The target, a cupin domain-containing protein from an unclassified Cyanobium: MLVLVAYGAPGLSHPQPAVVPPQEQLNHGQQVTVTKGVLAVKRLGGQPLGPDFPTLRGRELRLRELTIAPGGSIALHRHDQRPGVAYVLEGTMTERRGPGFVPQVIHTGEAAFEGSGVSHWWRNEGTTPARALVVDIVPLETP

The starting binder, a 113-residue nanobody: DVQLQASGGGSVQAGGSLRLSCVASQNLLSLDEIGWYRQVPGSQRERVALIEDGITFYAGSVEGRFTISRDNAKNSIYLQMNNLKPEDSAVYYCRAERNKFYWGQGTQVTVSS

Predicted complex (target, then binder):
Amino acid sequence: MLVLVAYGAPGLSHPQPAVVPPQEQLNHGQQVTVTKGVLAVKRLGGQPLGPDFPTLRGRELRLRELTIAPGGSIALHRHDQRPGVAYVLEGTMTERRGPGFVPQVIHTGEAAFEGSGVSHWWRNEGTTPARALVVDIVPLETP
Amino acid sequence: DVQLQASGGGSVQAGGSLRLSCVASQNLLSLDEIGWYRQVPGSQRERVALIEDGITFYAGSVEGRFTISRDNAKNSIYLQMNNLKPEDSAVYYCRAERNKFYWGQGTQVTVSS
């Protein structure tokens, strides 16, 4: 008489499929809070901005080079008053940027721009060291 | 503006340990940099340890003995100081960066030989 055979009733049969392990769900929702495997942070230079740009008095345009070991991570942090960019010179870095913290792989030759309010953490999920340039505008230590 | 309250200083014998705390008036994630400085009378404040862009830095004189850490839920950073030496005696200050640098009140650390 009525034949309602499971034609197109997907997922309803599980009963809780273990497709996504609890550990993966926890990792997806948890942010890295400990920095590990930062092999080098080199300050390559800086330019005080005030002499040429009065509205940027007390600020410096700074260039650094970072080297991150395979499996290394940079803990969650936020950029409120430091506009900047990270450019990958070698290897890859995975950025997880809020509010969703979806992973985004930044490859050699690519950049991640850091506007006000950006929250993120990073991991070198590759098998070789990653090198990146970081350019930012930061407060001068000596005004 | 950012307000910082440092605590945990005290007197210990050489080889001892202390843990300093600094509570910030706002979420640590809103701070581009936060860390510890120290000053001996007659000298300039010197950097001891800091967290900048999620990366930790230590002065060479304290590396391996001191550990900076943070607890975002408590808006706090800590400085675990192990194997203390008389030359570690100083007033310790926390400093934070937002749009400029903000300083907390100091906490005295005294290490006796």

The site combines strands and loops of the target. It offers three arginines (R62, R64 and R82), a hydrophobic patch around V41 and I74, a stretch from L76 to Q81, and P139 beside the acidic E141. The nanobody meets it mainly through its three binding loops, CDR1, CDR2 and CDR3.

Numbering runs sequentially along each chain, with no antibody scheme. Nothing here is measured in a lab: every structure and every outcome is computed.

## Round 1: Position 29

Q: The binder's L29, in CDR1, rests against target L76. Is L to Q at position 29 likely to gain or lose affinity?

A: Likely neither, so the starting design remains the running best. Glutamine only grazes target R78, and binder R70 loses its hydrogen bond to the target's L76 backbone. Neither lost contact seems essential.

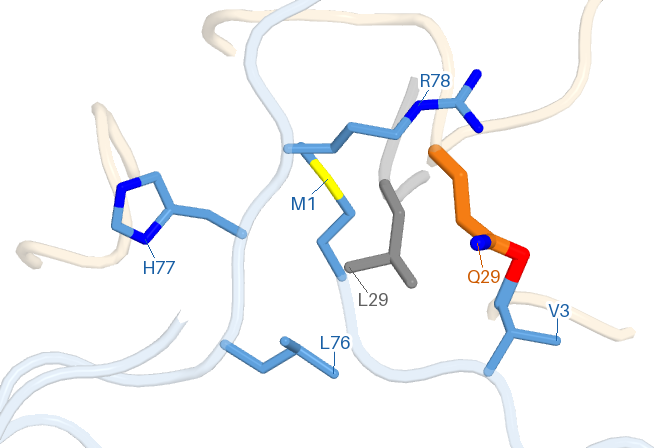
L to Q at position 29 near target L76, H77 and R78, with the old side chain gray, the new one orange and target residues blue. In every panel, a dashed line is a polar contact in that particular model; a bond that most other predictions lack is treated as absent in the text.

## Round 2: Positions 31 and 33

Q: In CDR1, L31 has no steady contact, while E33 forms a salt bridge with target R82 but sits near the like-charged target E141. Would L to F at position 31 plus E to S at position 33 bind better or worse?

A: Better, by prediction, and both changes are carried forward. F31 and S33 merely brush target R78 and R82, respectively, while binder Y37 gains a hydrogen bond to target E141. Relief of charge repulsion may outweigh the lost salt bridge, though neither change is tested alone.

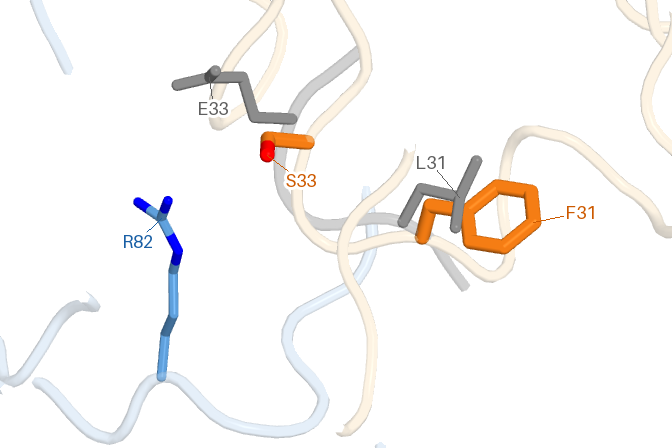
L to F at position 31 and E to S at position 33, with target R82.

## Round 3: Positions 32 and 98

Q: The binder's D32 hydrogen-bonds to the backbone of target D80 and Q81, which CDR3's R98 hardly reaches. If the running best acquires D to E at position 32 and R to S at position 98, which way would binding move?

A: Probably nowhere, and neither change is kept. E32 preserves both hydrogen bonds and adds one to the target's R82 backbone, while S98 stays peripheral. A longer acid can apparently do the same job.

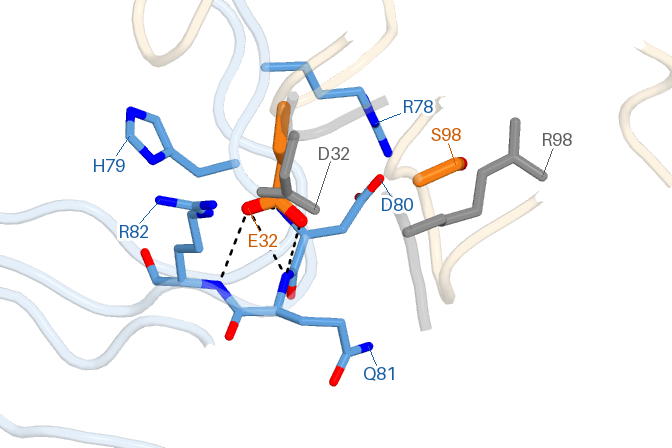
D to E at position 32 and R to S at position 98, with target D80, Q81 and R82.

## Round 4: Positions 32 and 55

Q: D32 holds the target's D80 and Q81 backbone, and CDR2's I55 lies against target A6, Y7 and I74. Is it true that D to P at position 32 and I to L at position 55 would leave binding unaffected?

A: No, predicted binding drops. L55 still finds hydrophobic partners in target V38, V41 and I74, but P32 only leans on target R82. Proline's side chain cannot hydrogen-bond, making it the likelier culprit, though the changes come together.

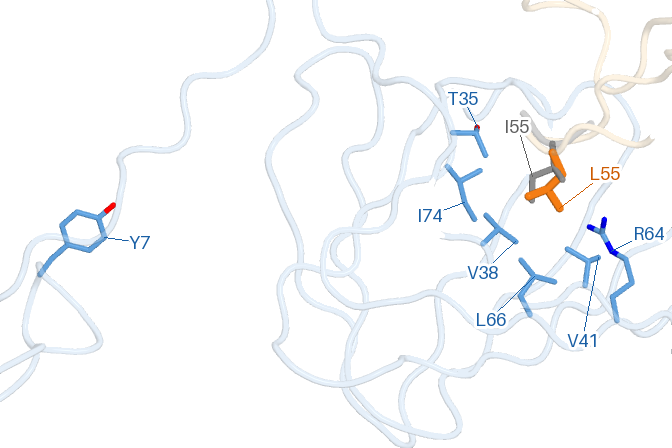
I to L at position 55, with target V38, V41 and I74.

## Round 5: Positions 32 and 55 again

Q: From the same backbone-gripping D32 and hydrophobically packed I55, is D to P at position 32 with I to T at position 55 an upgrade?

A: No, it is a large predicted downgrade, with no reliable bound structure. Only position 55 differs from round 4, so threonine fares worse than leucine here. It is probably too small and polar for the hydrophobic patch.

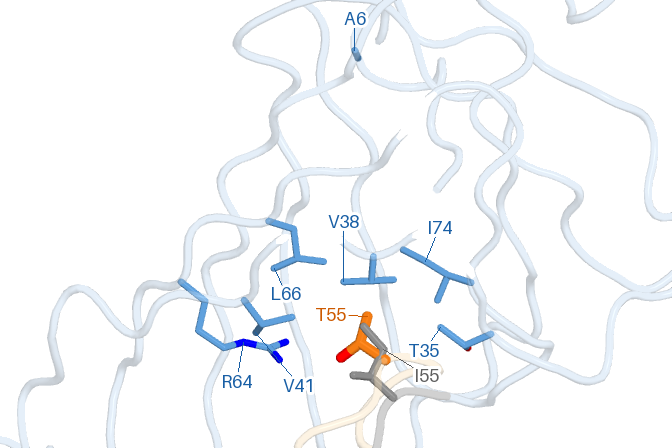
I to T at position 55, with target V41, L66 and I74.

## Round 6: Position 57

Q: CDR2's F57 makes no consistent target contact in the running best. Does F to L at position 57 weaken the interaction?

A: No, the modelled interaction tightens, and this becomes the running best. Leucine has no consistent contact either, and binder R70 loses its hydrogen bond to the target's L76 backbone. The contacts don't explain the gain.

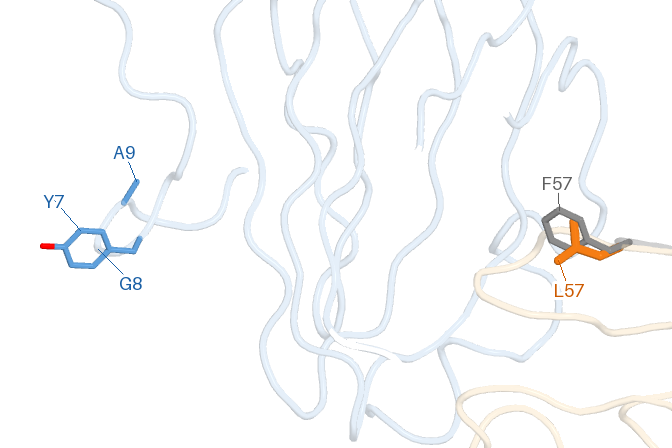
F to L at position 57, with target Y7, G8 and A9.

## Round 7: Positions 52 and 55

Q: CDR2's E52 forms salt bridges with target R62, R64 and R82, and I55 now sits against target V41 and L66. Is E to D at position 52 with I to T at position 55 likely to gain or lose affinity?

A: Likely to lose a great deal. The shorter D52 misses target R64, and T55 gives up V41 and L66 for the target's I74. Reduced reach and poorer hydrophobic packing could both contribute.

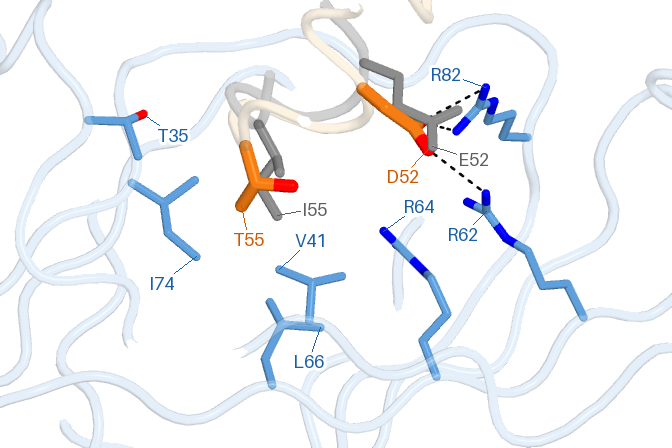
E to D at position 52 and I to T at position 55, with target V41, R62, R64, L66, I74 and R82.

## Round 8: Positions 54 and 55

Q: The backbone of the binder's G54 hydrogen-bonds to target T35, beside I55 on target V41 and L66. Would G to V at position 54 plus I to F at position 55 bind better or worse?

A: Far worse, by prediction, and the binder cannot be placed with confidence. Valine may forbid a backbone shape that glycine allows, or phenylalanine may overcrowd the patch.

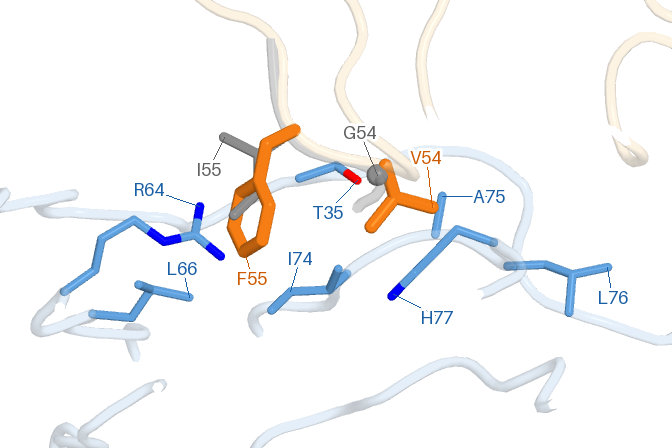
G to V at position 54 and I to F at position 55, laid onto the earlier design's pose, with target T35, L66 and I74.

## Round 9: Positions 53 and 98

Q: CDR2's D53 pairs with target R62 and R64 and touches H77, near the target's acidic D136. Binder R98 skims target Q81. With D to E at position 53 and R to P at position 98, which way would binding move?

A: Downward, most likely. Yet E53 keeps those contacts and adds a salt bridge to target R82, while P98 remains marginal. The contacts don't account for the loss. Proline may distort CDR3, or the longer acid may fit awkwardly.

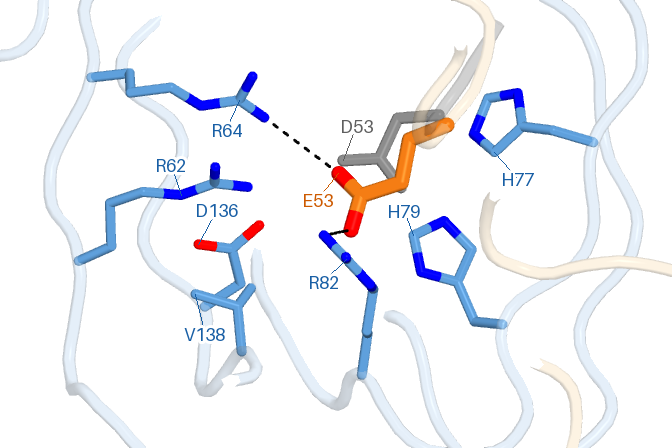
D to E at position 53, with target R62, R64, H77, R82 and D136.

## Round 10: Position 30

Q: CDR1's S30 only grazes target D80. Is it true that S to H at position 30 would leave binding unaffected?

A: Yes, predicted binding is essentially unaffected, and the running best stands. Histidine brushes target R78 and D80, probably too lightly to matter.

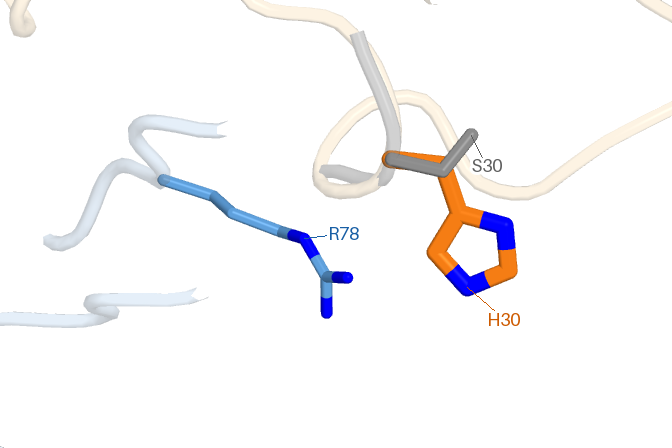
S to H at position 30, with target R78.

## Round 11: Positions 97 and 101

Q: In CDR3, E97 forms a salt bridge with target R82, and both E97 and F101 rest on target P139. Is E to I at position 97 with F to T at position 101 an upgrade?

A: No, the prediction is a steep downgrade. I97 still touches target P139 but cannot pair with arginine, and T101 loses steady contact. Removing both a charge partner and a ring that covers the proline plausibly loosens CDR3.

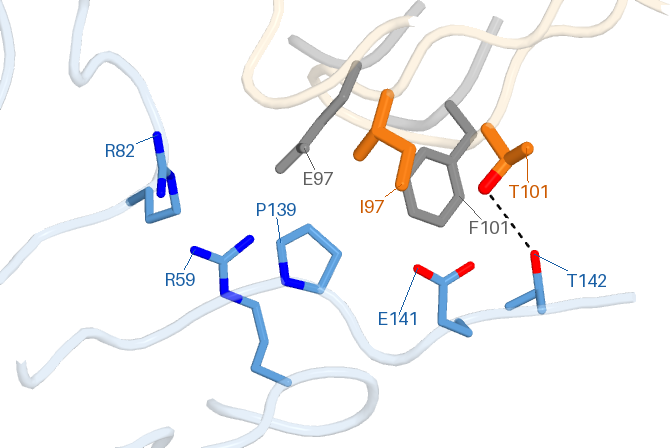
E to I at position 97 and F to T at position 101, with target R82, P139 and E141.

## Round 12: Positions 31 and 33

Q: The binder's F31 and S33 lightly touch target R78 and R82, respectively. Do F to L at position 31 and S to E at position 33, which restore the starting residues, weaken the interaction?

A: Yes, the modelled interaction weakens sharply. E33 regains its salt bridge with target R82, along with its closeness to target E141. As in round 2, that salt bridge may not be worth the repulsion, though position 31 could also matter.

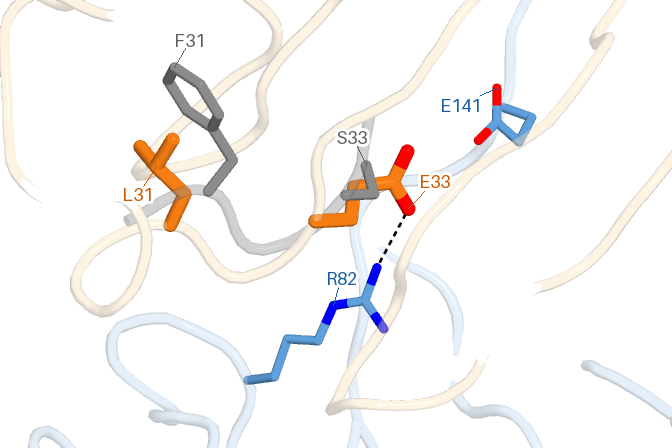
F to L at position 31 and S to E at position 33, with target R82 and E141.

## Round 13: Positions 30 and 56

Q: Binder S30 skims target D80, and CDR2's T56 has no steady partner. Is S to H at position 30 with T to P at position 56 likely to gain or lose affinity?

A: Likely to gain, and both changes join the running best. P56 settles against target T35, binder L57 reaches target V41, and H30 stays peripheral. Since the histidine alone is neutral in round 10, proline probably drives the gain, perhaps by stiffening CDR2 in a useful shape.

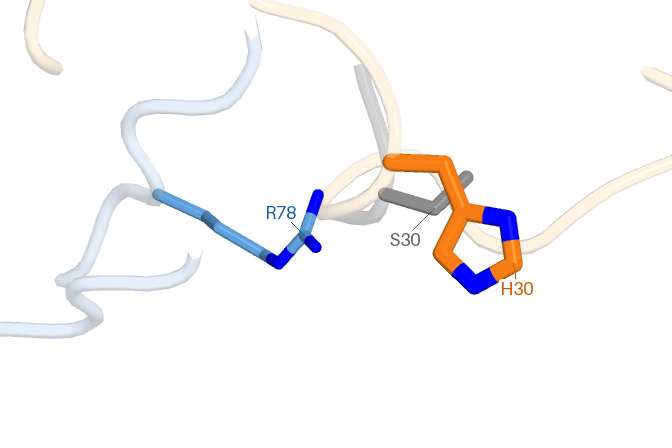
S to H at position 30, with target R78.

## Round 14: Position 32

Q: Binder D32 lies against target D80, Q81 and R82, hydrogen-bonding to the backbone of the first two. Would D to S at position 32 bind better or worse?

A: Worse, by prediction. Serine retains only contact with target R82. With glutamate tolerated and proline faring poorly, those backbone hydrogen bonds seem worth having despite the like charge of target D80.

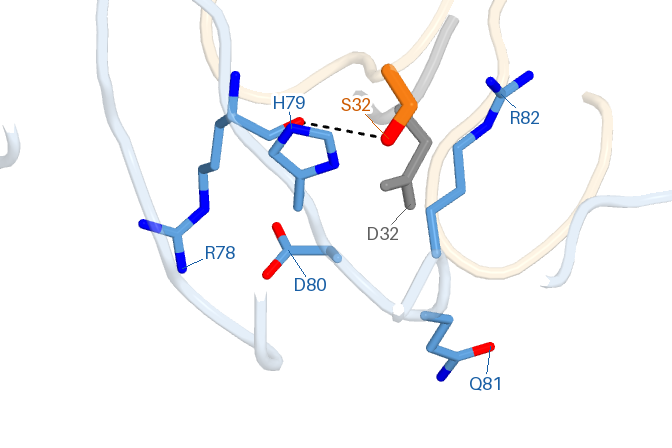
D to S at position 32, with target D80, Q81 and R82.

## Round 15: Position 98

Q: The binder's R98 sits at the fringe of target D80 and Q81. If the running best acquires R to Q at position 98, which way would binding move?

A: Probably nowhere, so arginine stays. Glutamine just brushes target Q81, suggesting that a positive charge contributes little here.

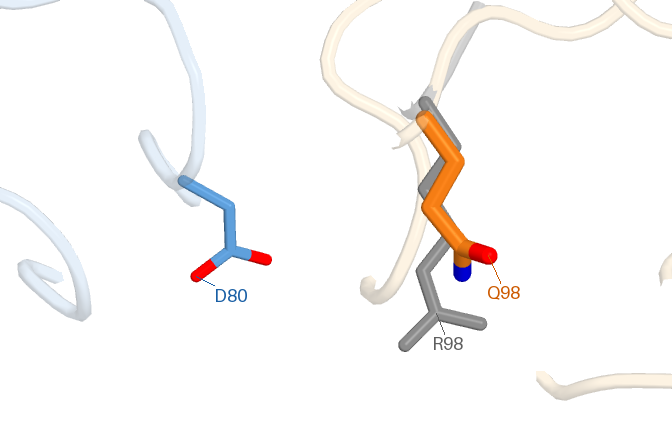
R to Q at position 98, with target D80.

## Round 16: Position 57

Q: Binder L57 now rests on target P10 and V41. Is it true that L to G at position 57 would leave binding unaffected?

A: Yes, predicted binding holds, and leucine is retained. Glycine loses both contacts, and binder E52 loses its salt bridge to target R64. Leucine's packing looks dispensable, so round 6 may owe more to removing phenylalanine's bulk.

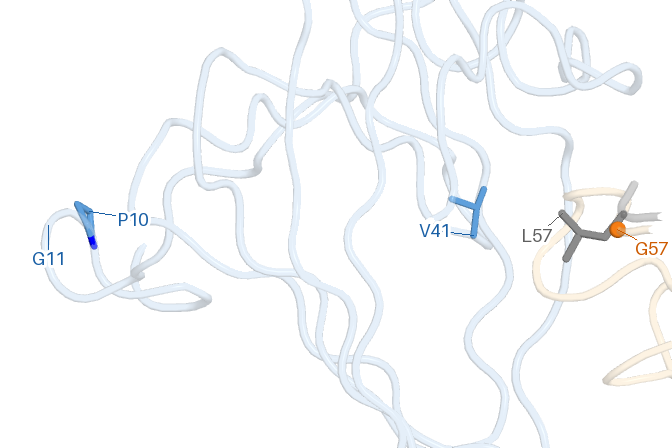
L to G at position 57, with target P10, G11 and V41.

## Round 17: Positions 32 and 53

Q: Binder D32 grips the target's D80 and Q81 backbone, while D53 engages target R64 and H77. Is D to H at position 32 with D to W at position 53 an upgrade?

A: No, it is a severe predicted downgrade, with no trustworthy pose. Two acids facing an arginine-rich surface become bulky rings, so lost charge pairing and crowding are both plausible causes.

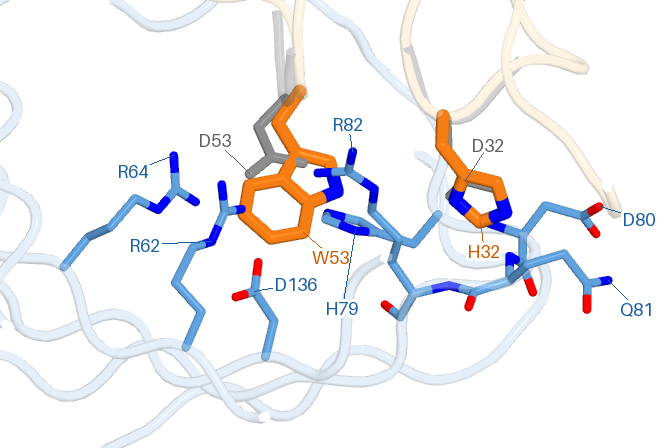
D to H at position 32 and D to W at position 53, laid onto the earlier design's pose, with target R64, D80, Q81 and R82.

## Round 18: Position 101

Q: CDR3's F101 lies on target P139. Does F to Y at position 101 weaken the interaction?

A: Yes, the modelled interaction weakens. Tyrosine keeps that contact, but binder Y58 loses target S13, and binder E63 loses packing against target L12 and S13. The added hydroxyl may shift the pose, though the local contacts don't show why.

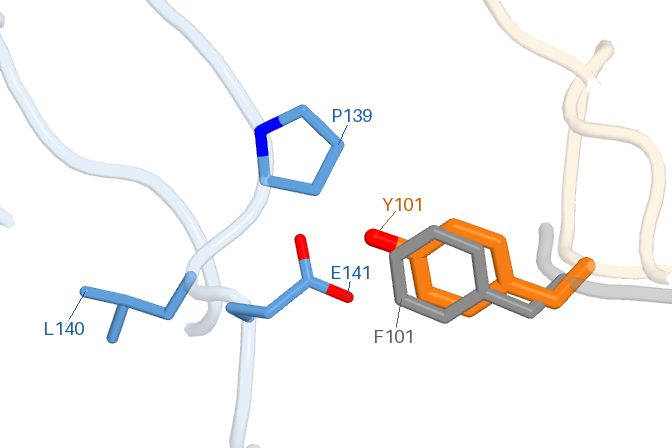
F to Y at position 101, with target P139, L140 and E141.

## What this target wants

The best design overall comes from round 13: DVQLQASGGGSVQAGGSLRLSCVASQNLLHFDSIGWYRQVPGSQRERVALIEDGIPLYAGSVEGRFTISRDNAKNSIYLQMNNLKPEDSAVYYCRAERNKFYWGQGTQVTVSS

It carries H30, F31, S33, P56 and L57. It is predicted to bind far better than the start, with a confidently modelled interface.

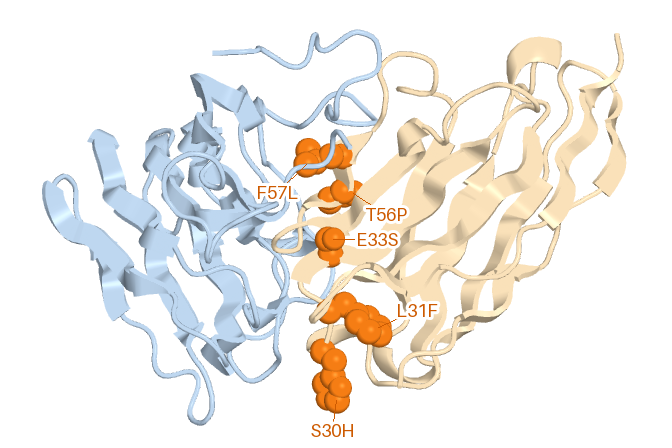
The whole final complex, with the target pale blue, the binder pale orange and side chains that differ from the start as orange spheres.

The predictions favor acids facing the target's arginines: binder E52 reaching R62, R64 and R82, D53 at R64, and E97 at R82. Binder position 32 suits aspartate or glutamate, which can hydrogen-bond to the target's D80 and Q81 backbone. Near target E141, they favor a small neutral residue at binder position 33, tested only together with F31.

In CDR2, they favor glycine at 54, an aliphatic side chain at 55 for target V41 and I74, and proline at 56 against target T35. In CDR3, phenylalanine at 101 suits target P139. Binder positions 29, 30 and 98 tolerate some variation, and 57 accepts leucine or glycine.

The predictions argue against serine at binder position 32, threonine at 55 and tyrosine at 101. Variants with proline at 32, a bulky residue at 53 or 54, a shorter acid at 52, glutamate at 33 or 53, or no acid at 97 also fare poorly, although each carries a second change that may share the blame.